The starting design is an antibody Fv that sits over the N-terminus of its target, a FeoB-type G domain-containing protein from unclassified Candidatus Altiarchaeales.

Target sequence: MRCKMFKILLMGNPNVGKSVVFSRLTGANVVVSNYPGTTVDYTKGYMKIGGEEAEVIDVPGTFSLEPKDVAEEIALRMLKEEKPDVVIDVIDATKLERGLYLAFEIMERFNYPLIIDLNMWDMAVSKGIEIDLKKLREILGIPVIPTVAISGEGIKELTDMEKIKKVIMAKEKRPMHEHLGEILRRIDEEVVKNA

Starting design: VH: EVQLVQSGAEVKKPGESLKISCKGSGYTFTNAYIGWVRQMPGKGLEWMGIINPSTSSTRYSPSFQGQVTISADKSISTAYLQWSSLKASDTAMYYCARYYESYSSKDDEDYWGQGTLVTVSS VL: QSVLTQPPSVSGAPGQRVTISCTGSSSNMGDNNDVHWYQQLPGTAPKLLIYGNNKRPSGVPDRFSGSKSGTSASLAITGLQSEDEADYYCQSEDNRQFAAVFGGGTKLTVL

Predicted structure:
């Protein structure tokens, strides 16, 4: 019988604090497993969302879905095979544009609900980086939640069942392909500058 | 070899309680979900619910929420299905089944118990 | 109501090809919903036949195949044999109820 609890893929670039976000979401309830047909381990854990259990899979960090190395190959396979109910893409707030390339590739290639965790928010603020979250959410059409994973700030909002259900209930595919370069320019011009 | 061995057939009267079991062997019990399926005589398969033995978290079909209790004792690798007060309409075959949460090549097989026939008649 | 719809019965002669349909909704058979197929031989527990829309477990002959398009899935059986006479069930998950759902089942008769 094939039945799963609610499934989340946690994705992002290397070194964006994804492992700390994972630990905040799952606590001590984690399992390390082999990914099929490889010697590469992957980690999963369990958390509660609105009283329901969710499975969280920590996907190896990657910059793209072009399978040029093992991490990219595994990330692409996990997206194809795990069939998550939602993807949480962790982005370093100090490197927003770089982090968004992966998010766009996920949205272009797959029709999974997507949430952006804009992590290291405290570091972005301390460096004087201003991000217009309202405009970013409007341009992307998806939830964007700022977090400071080491302190736990924003983690509760990241798992808001109302927002997750709203994203899941969205019926439309995202026609991002023909507008990708324009979207990135708009973000650089309208979101990251002083509003 | 993975096995799910269910407890034996039961003949009960309406109003009696019942707890049937499903013992897993040949794998790490807490690494896989256990689900329960009802099949009434001459009818199709009905999903009743699932348990994660690692966390004891359960999920029930809306049709069975509040009607049965699913539980597990991971120290003896056993899952349970329980009624507090049986009805004649509970007469059915009950299957447990193991399922892994990912598409692992080691777990591309589905494992079912042999079934437990429960007969409830006055 | 999120119910997977299967024909109640299908039949075929030995050696023929048969298909069994399974139709659902966007909440249980959409792009993000996998379909699985089970065979139940008379007097036995169900057995996984197809998972993830089109994948075969070890030990399942390649004459069994699955496909999914839109909100419909299909199980195809080629080279039909007398031992294929069984009940066949599709199964998916409903995204709104977060519950597994089975089809009503299809009785395959080999003539």
């Amino acid at each position: 019988m094939r039945c799963k609890m609610f499934k989340i893929l946690l994705m992002g670039n290397p070194n964006v604090g994804k492992s700390v976000v994972f630990s905040r979401l799952t606590g001590a309830n984690v399992v390390v497993s082999n990914y099929p047909g490889t010697t590469v381990d992957y980690t999963k854990g369990y958390m509660k969302i609105g009283g329901e259990e969710a499975e969280v899979i920590d996907v190896p960090g990657t910059f793209s879905l072009e399978p040029k190395d093992v991490a990219e190959e595994i990330a692409l396979r996990m997206l194809k095979e795990e069939k998550p109910d939602v993807v949480i893409d962790v982005i370093d707030a100090t490197k927003l544009e770089r982090g968004l390339y992966l998010a766009f590739e996920i949205m272009e290639r797959f029709n999974y609900p997507l949430i952006i965790d804009l992590n290291m928010w405290d570091m972005a603020v301390s460096k004087g980086i201003e991000i217009d979250l309202k405009k970013l959410r409007e341009i992307l059409g998806i939830p964007v939640i700022p977090t400071v994973a080491i302190s736990g700030e924003g983690i509760k909002e990241l798992t808001d069942m109302e927002k997750i259900k709203k994203v899941i209930m969205a019926k439309e595919k995202r026609p991002m392909h023909e507008h990708l370069g324009e979207i990135l320019r708009r973000i650089d011009e309208e979101v990251v500058k002083n509003a | 070899e993975v096995q799910l061995v269910q407890s034996g057939a039961e003949v009960k009267k309406p109003g009696e309680s019942l707890k049937i079991s499903c013992k897993g062997s040949g794998y790490t019990f807490t690494n896989a979900y256990i689900g329960w399926v009802r099949q009434m005589p001459g009818k199709g398969l009905e999903w009743m619910g699932i348990i994660n033995p690692s966390t004891s978290s359960t999920r029930y079909s809306p049709s069975f929420q509040g009607q049965v209790t699913i539980s597990a004792d991971k120290s003896i690798s056993t899952a349970y299905l329980q009624w507090s007060s049986l009805k004649a309409s509970d007469t059915a075959m009950y299957y447990c089944a193991r399922y892994y949460e990912s598409y692992s090549s080691k777990d591309d097989e589905d494992y079912w118990g042999q079934g437990t026939l429960v007969t409830v008649s006055s | 109501q999120s119910v997977l719809t299967q024909p109640p019965s299908v039949s075929g002669a030995p050696g023929q090809r048969v298909t069994i349909s399974c139709t659902g909704s966007s909440s249980n058979m959409g792009d993000n919903n996998d379909v699985h197929w089970y065979q139940q031989l008379p007097g036995t527990a169900p057995k996984l036949l197809i998972y993830g829309n089109n994948k075969r477990p070890s030990g399942v002959p390649d004459r069994f195949s699955g496909s999914k398009s839109g909100t419909s899935a299909s199980l195809a059986i080629t080279g039909l044999q007398s031992e294929d006479e069984a009940d066949y069930y599709c199964q998916s998950e409903d995204n709104r109820q977060f519950a597994a759902v089975f089809g009503g089942g299809t009785k395959l008769t080999v003539l």

Numbering runs sequentially along each chain, not by an antibody scheme. Target Met1 and Arg2 tuck between the heavy and light chains, while CDR-H2 lies against target Tyr46 and Glu53. Every structure and binding outcome here is predicted, and none is measured.

The first candidate combines heavy-chain Tyr33Phe and Thr55Tyr. Tyr33 rests against target Met5, while Thr55 touches target Asn29 and Tyr46 and hydrogen-bonds to Glu53. For predicted binding, the pair is detrimental. No reliable pose emerges, so the lost hydroxyl at 33 and the added bulk at 55 both remain possible causes.

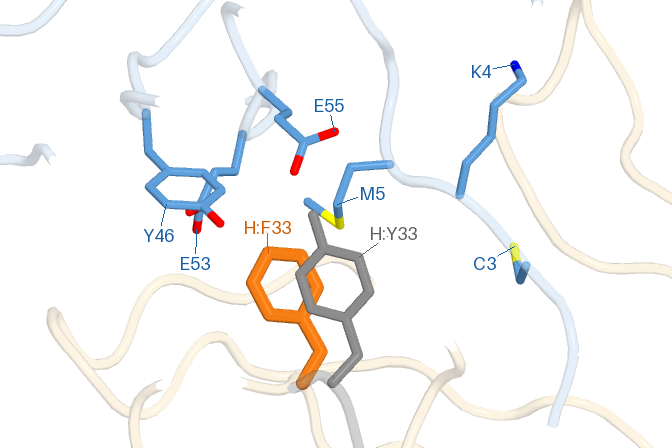
Heavy-chain Tyr33Phe, with the old side chain gray, the new one orange, and target residues including Met5, Tyr46 and Glu55 blue. Throughout, dashed lines are the polar contacts of just the one model drawn; the text follows the consensus of the predictions, so the two can differ.

Heavy-chain Tyr33Met and Asn52Val alter the ring beside target Met5 and an amide that hydrogen-bonds to target Glu53. Modelled binding is impaired. The complex is too uncertain to read, though valine cannot make that side-chain hydrogen bond and methionine lacks the ring.

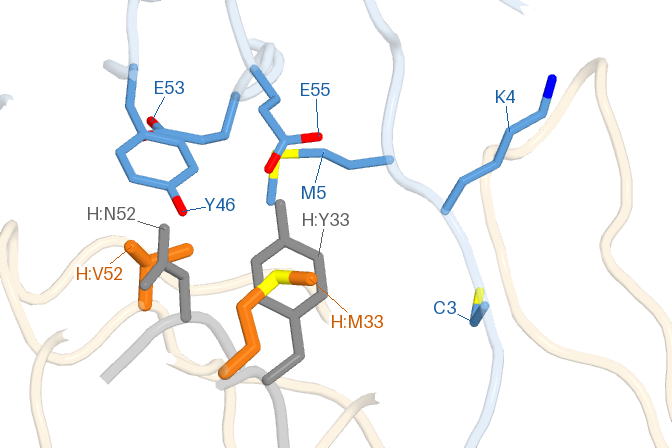
Heavy-chain Tyr33Met and Asn52Val near target Met5, Tyr46 and Glu53.

Light-chain His36Glu replaces a ring lying against target Arg2. The outcome is a predicted loss of binding, with no dependable pose. An acid might seem to suit arginine, but the cleft between the chains may accommodate histidine more easily than a carboxylate.

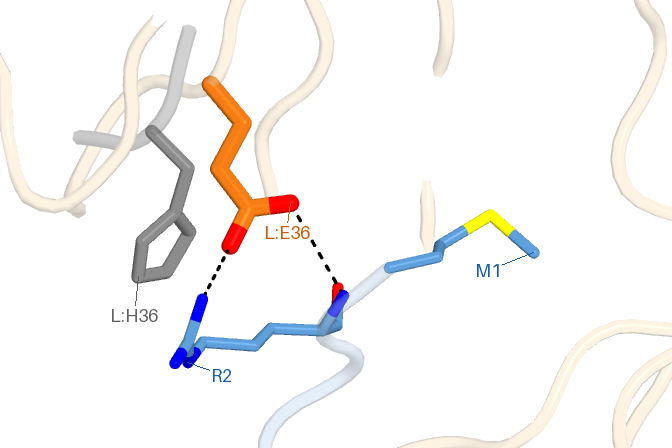
Light-chain His36Glu beside target Met1 and Arg2.

Heavy-chain Arg59Ile comes with Tyr99Phe. Arg59 touches target Met5 and forms a salt bridge with Glu52, and Tyr99 meets target Met1 and Cys3. Relative to the current lead, still the starting design, the computed association hardly changes, and neither swap is kept. Ile59 retains Met5 without the bridge, while Phe99 adds target Arg2. That arginine trades a hydrogen bond with heavy-chain Asp107 for a salt bridge with heavy-chain Asp110, so gains and losses may cancel.

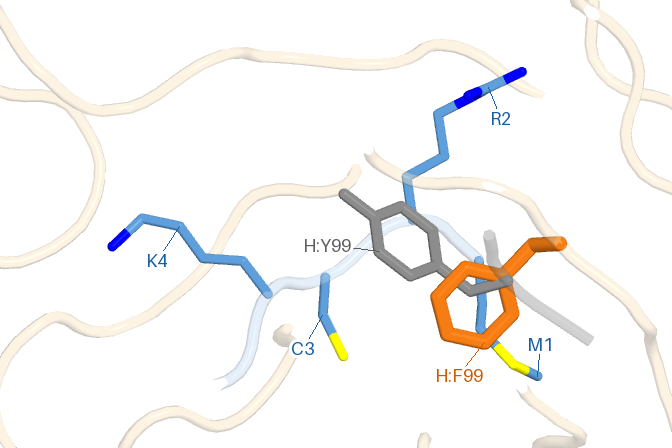
Heavy-chain Tyr99Phe with target Met1 through Lys4.

Heavy-chain Ala97Trp enlarges a small side chain touching target Met1. The predicted effect is unfavorable for binding. The Fv cannot be placed reliably, plausibly because the indole takes up the space Met1 needs.

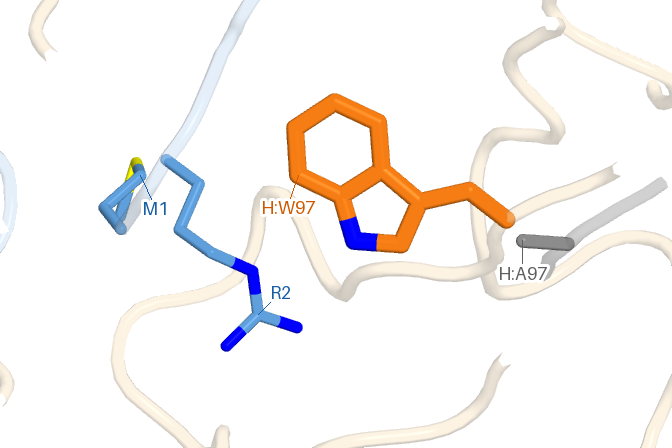
Heavy-chain Ala97Trp beside target Met1 and Arg2.

Heavy-chain Glu101Gln neutralizes an acid that pairs with target Lys44 but also lies near target Glu55. In this variant the modelled interaction is strengthened, and it becomes the current lead. Gln101 only grazes target Lys7, Lys44 and Glu55. Relief of repulsion from Glu55 probably outweighs the lost salt bridges, both here and between light-chain Glu93 and target Lys4.

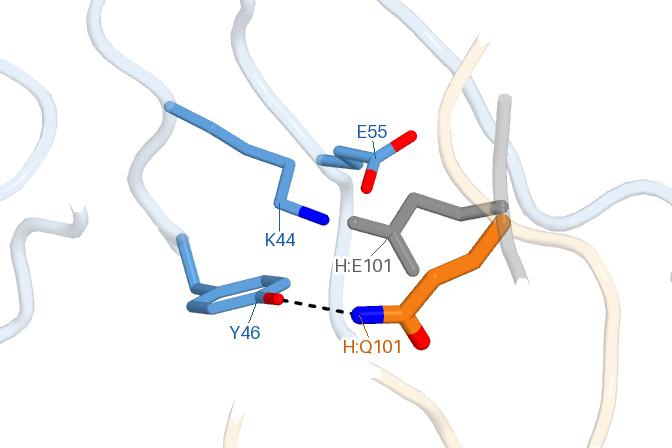
Heavy-chain Glu101Gln with target Lys44, Tyr46 and Glu55.

The next candidate carries heavy-chain Arg98Ile and Ser104Tyr. Arg98 shares a backbone hydrogen bond with target Met1, and Ser104 touches target Pro36. The swaps are expected to be detrimental to binding. Without a trustworthy pose, a disturbed loop base cannot be told apart from crowding near Pro36.

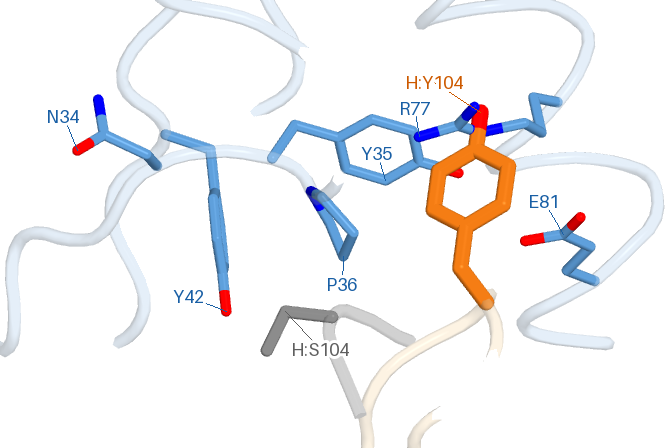
Heavy-chain Ser104Tyr, laid onto the earlier design's pose, near target Tyr35, Pro36 and Tyr42.

Heavy-chain Gln101Ile changes the amide that brushes target Lys7, Lys44 and Glu55. What follows is impaired predicted binding and no settled pose. A branched hydrocarbon is probably a poor neighbor for this charged patch.

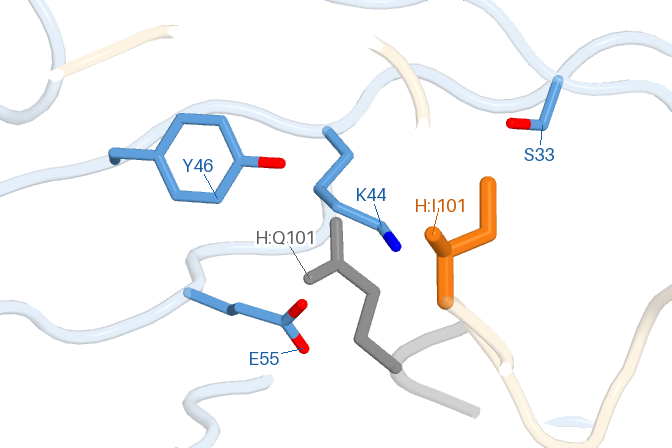
Heavy-chain Gln101Ile near target Lys44, Tyr46 and Glu55.

Heavy-chain Asp108Arg reverses a charge in marginal contact with target Arg2. The outcome is no real change in computed binding, and the lead keeps Asp108. Arg108 forms a salt bridge with target Glu81 and a backbone hydrogen bond to Arg2, while heavy-chain Asp107 loses its own bond to Arg2. The new ion pair apparently adds little.

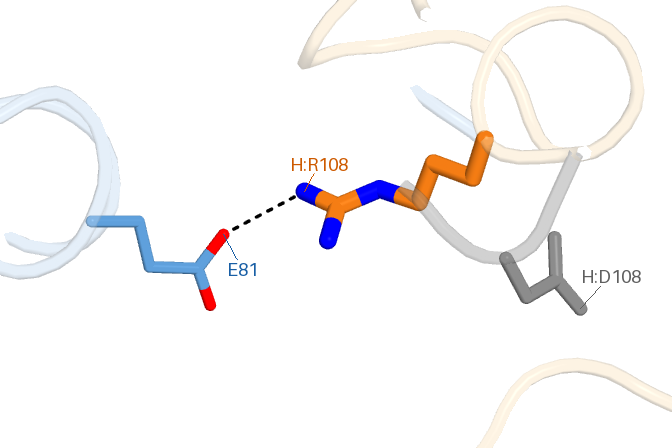
Heavy-chain Asp108Arg and target Glu81, with the old binder laid onto the new pose.

Heavy-chain Gln101Pro returns to the position at the edge of target Lys7, Lys44 and Glu55. Relative to the current lead, it weakens the predicted association and leaves the pose unresolved. Proline removes the polar side chain and restricts the backbone, which may distort CDR-H3.

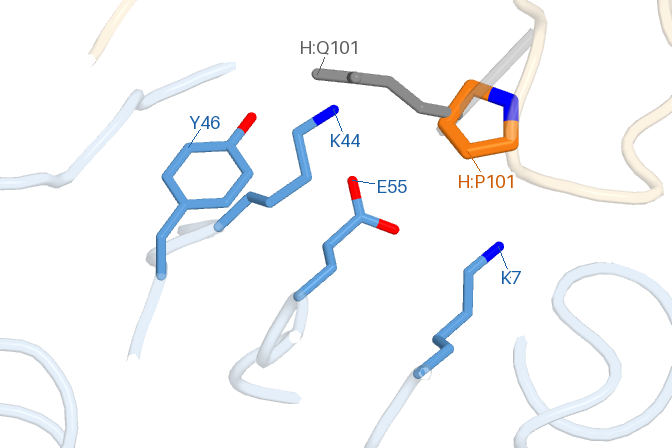
Heavy-chain Gln101Pro with target Lys7, Lys44 and Glu55.

Heavy-chain Thr55Ser trims a methyl group from a residue that nestles against target Asn29, Tyr46 and Glu53 and hydrogen-bonds to the last. The computed effect on binding is unfavorable. Ser55 keeps the hydrogen bond but loses the packing, suggesting that the methyl group matters in its own right.

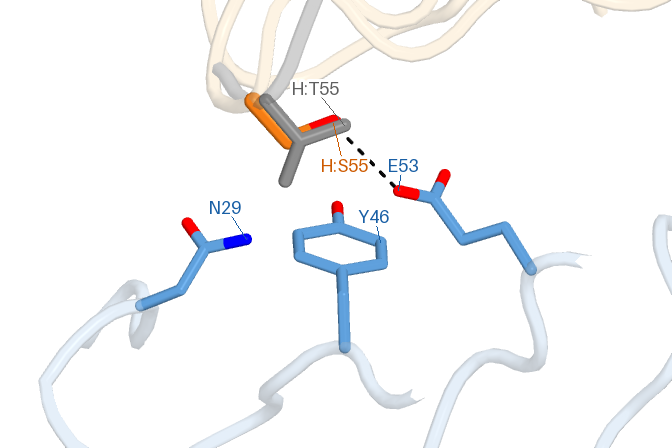
Heavy-chain Thr55Ser among target Asn29, Tyr46 and Glu53.

Heavy-chain Ser54Gln is paired with Tyr103Phe. Ser54 skims target Asn29 and Tyr46, while Tyr103 lies against target Tyr35, Tyr42, Met78 and Glu82. The predicted interaction is strengthened, and both swaps enter the current lead. Gln54 now leans on Tyr46, and Phe103 contacts Tyr42 in this model. Longer reach at 54 or a less polar ring at 103 could help, but their effects are not separated.

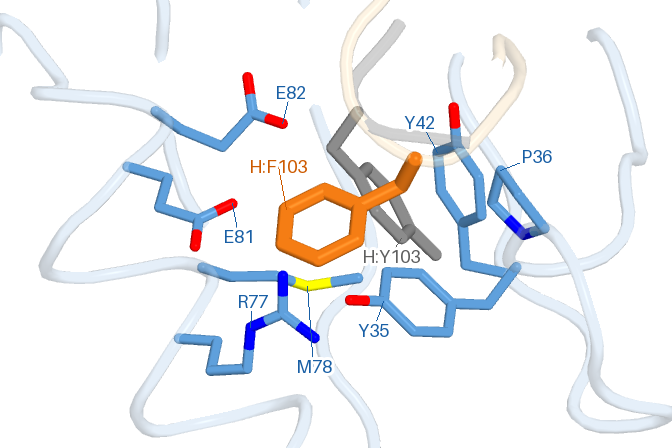
Heavy-chain Tyr103Phe near target Tyr35, Tyr42, Met78 and Glu82, with the old binder laid onto the new pose.

Light-chain Asn32Asp puts a charge on a residue in faint contact with target Lys83. For modelled binding the swap is beneficial, and it is carried forward. Asp32 has no persistent target contact, so contacts do not explain the gain, although longer-range attraction to Lys83 is possible.

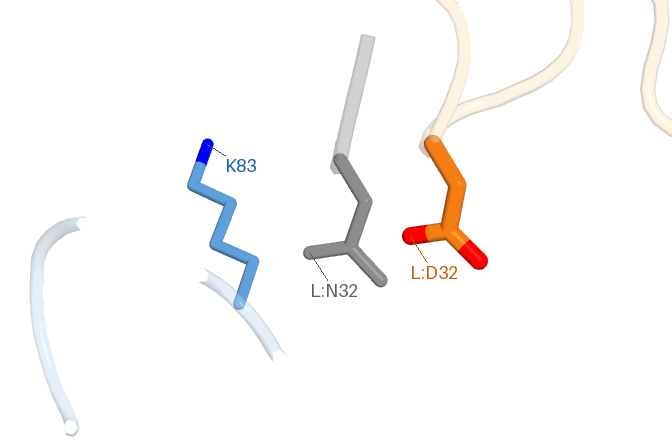
Light-chain Asn32Asp and target Lys83.

Light-chain Phe98Arg replaces a ring spanning target Lys4, Met5 and Phe6. Predicted binding suffers. Arg98 holds only Phe6, and across the Fv, heavy-chain Arg98 loses its backbone bond to target Met1. The flat, nonpolar ring probably helps seat the target's N-terminal segment.

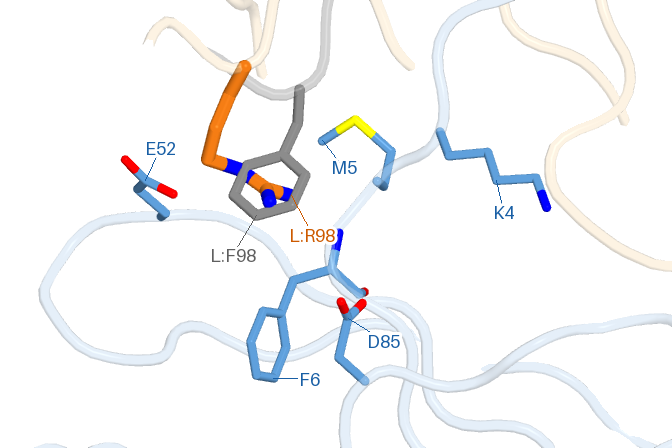
Light-chain Phe98Arg near target Lys4, Met5 and Phe6.

Heavy-chain Gln54Gly removes a side chain that, in the current lead, hydrogen-bonds to the backbone of target Val30 and touches Val31 and Tyr46. The outcome is a loss of computed binding. Gly54 just reaches target Asn29, and heavy-chain Tyr33 trades packing against target Glu55 for a hydrogen bond to Glu53. Lost reach and a looser loop are likely causes.

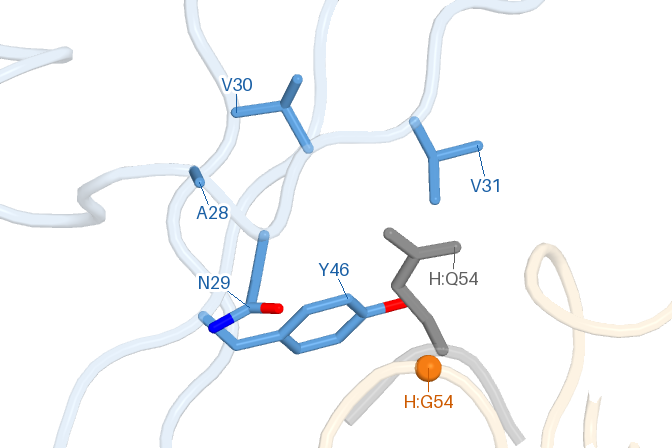
Heavy-chain Gln54Gly with target Asn29, Val30, Val31 and Tyr46.

Heavy-chain Gln54Tyr and Ser102Thr change that same glutamine and a serine hydrogen-bonded to target Glu82. Relative to the current lead, the modelled association weakens. Tyr54 bonds to the backbone of target Ala28 and Val30 and packs more broadly, but heavy-chain Asn31 and Tyr33 lose touch with target Val31 and Tyr46, respectively. Thr102 meets target Glu81 and Glu82 without the hydrogen bond. Either the displaced contacts or that missing bond could outweigh the added packing.

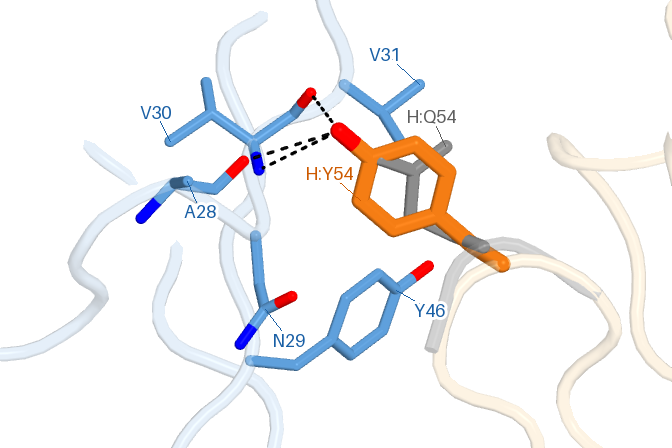
Heavy-chain Gln54Tyr with target Ala28, Val30, Val31 and Tyr46.

The best design in the series carries heavy-chain Ser54Gln, Glu101Gln and Tyr103Phe with light-chain Asn32Asp. Its predicted binding ranks far above the start's, and its interface is modelled with moderate confidence.

Final design: VH: EVQLVQSGAEVKKPGESLKISCKGSGYTFTNAYIGWVRQMPGKGLEWMGIINPQTSSTRYSPSFQGQVTISADKSISTAYLQWSSLKASDTAMYYCARYYQSFSSKDDEDYWGQGTLVTVSS VL: QSVLTQPPSVSGAPGQRVTISCTGSSSNMGDDNDVHWYQQLPGTAPKLLIYGNNKRPSGVPDRFSGSKSGTSASLAITGLQSEDEADYYCQSEDNRQFAAVFGGGTKLTVL

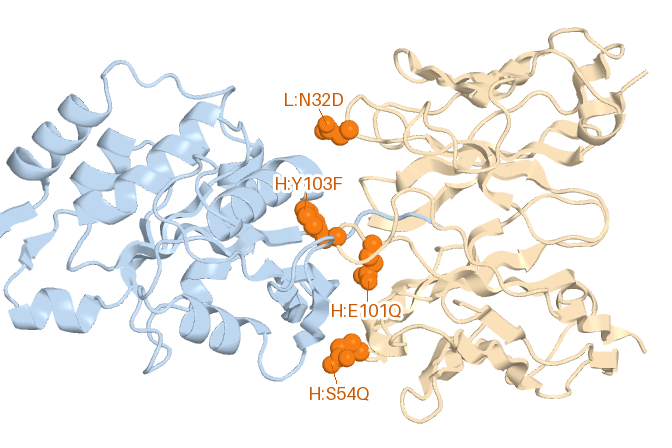
The whole final complex, with the target pale blue, the binder pale orange, and side chains that differ from the start as orange spheres.

The predictions favor a binder that cradles the target's N-terminus. That means a small residue at heavy-chain 97 beside target Met1, histidine at light-chain 36 against target Arg2, and aromatic rings at heavy-chain 99 and light-chain 98. Around target Val30, Tyr46 and Glu53, they favor side chains that both pack and hydrogen-bond, notably heavy-chain Gln54 and Thr55. Support for heavy-chain Tyr33 and Asn52 comes only from paired swaps, as it does for Ser102 and for Phe103, which in the final model lies broadly against target Tyr35, Tyr42, Met78 and their neighbors.

Near target Lys44 and Glu55, the predictions prefer a neutral, polar residue at heavy-chain 101 to an acid, isoleucine or proline, while at light-chain 32 they prefer aspartate to asparagine. They argue against crowding target Met1, putting glutamate at light-chain 36 or arginine at light-chain 98, and trimming heavy-chain 54 or 55. An extra salt bridge or broader packing does not by itself mean better predicted binding.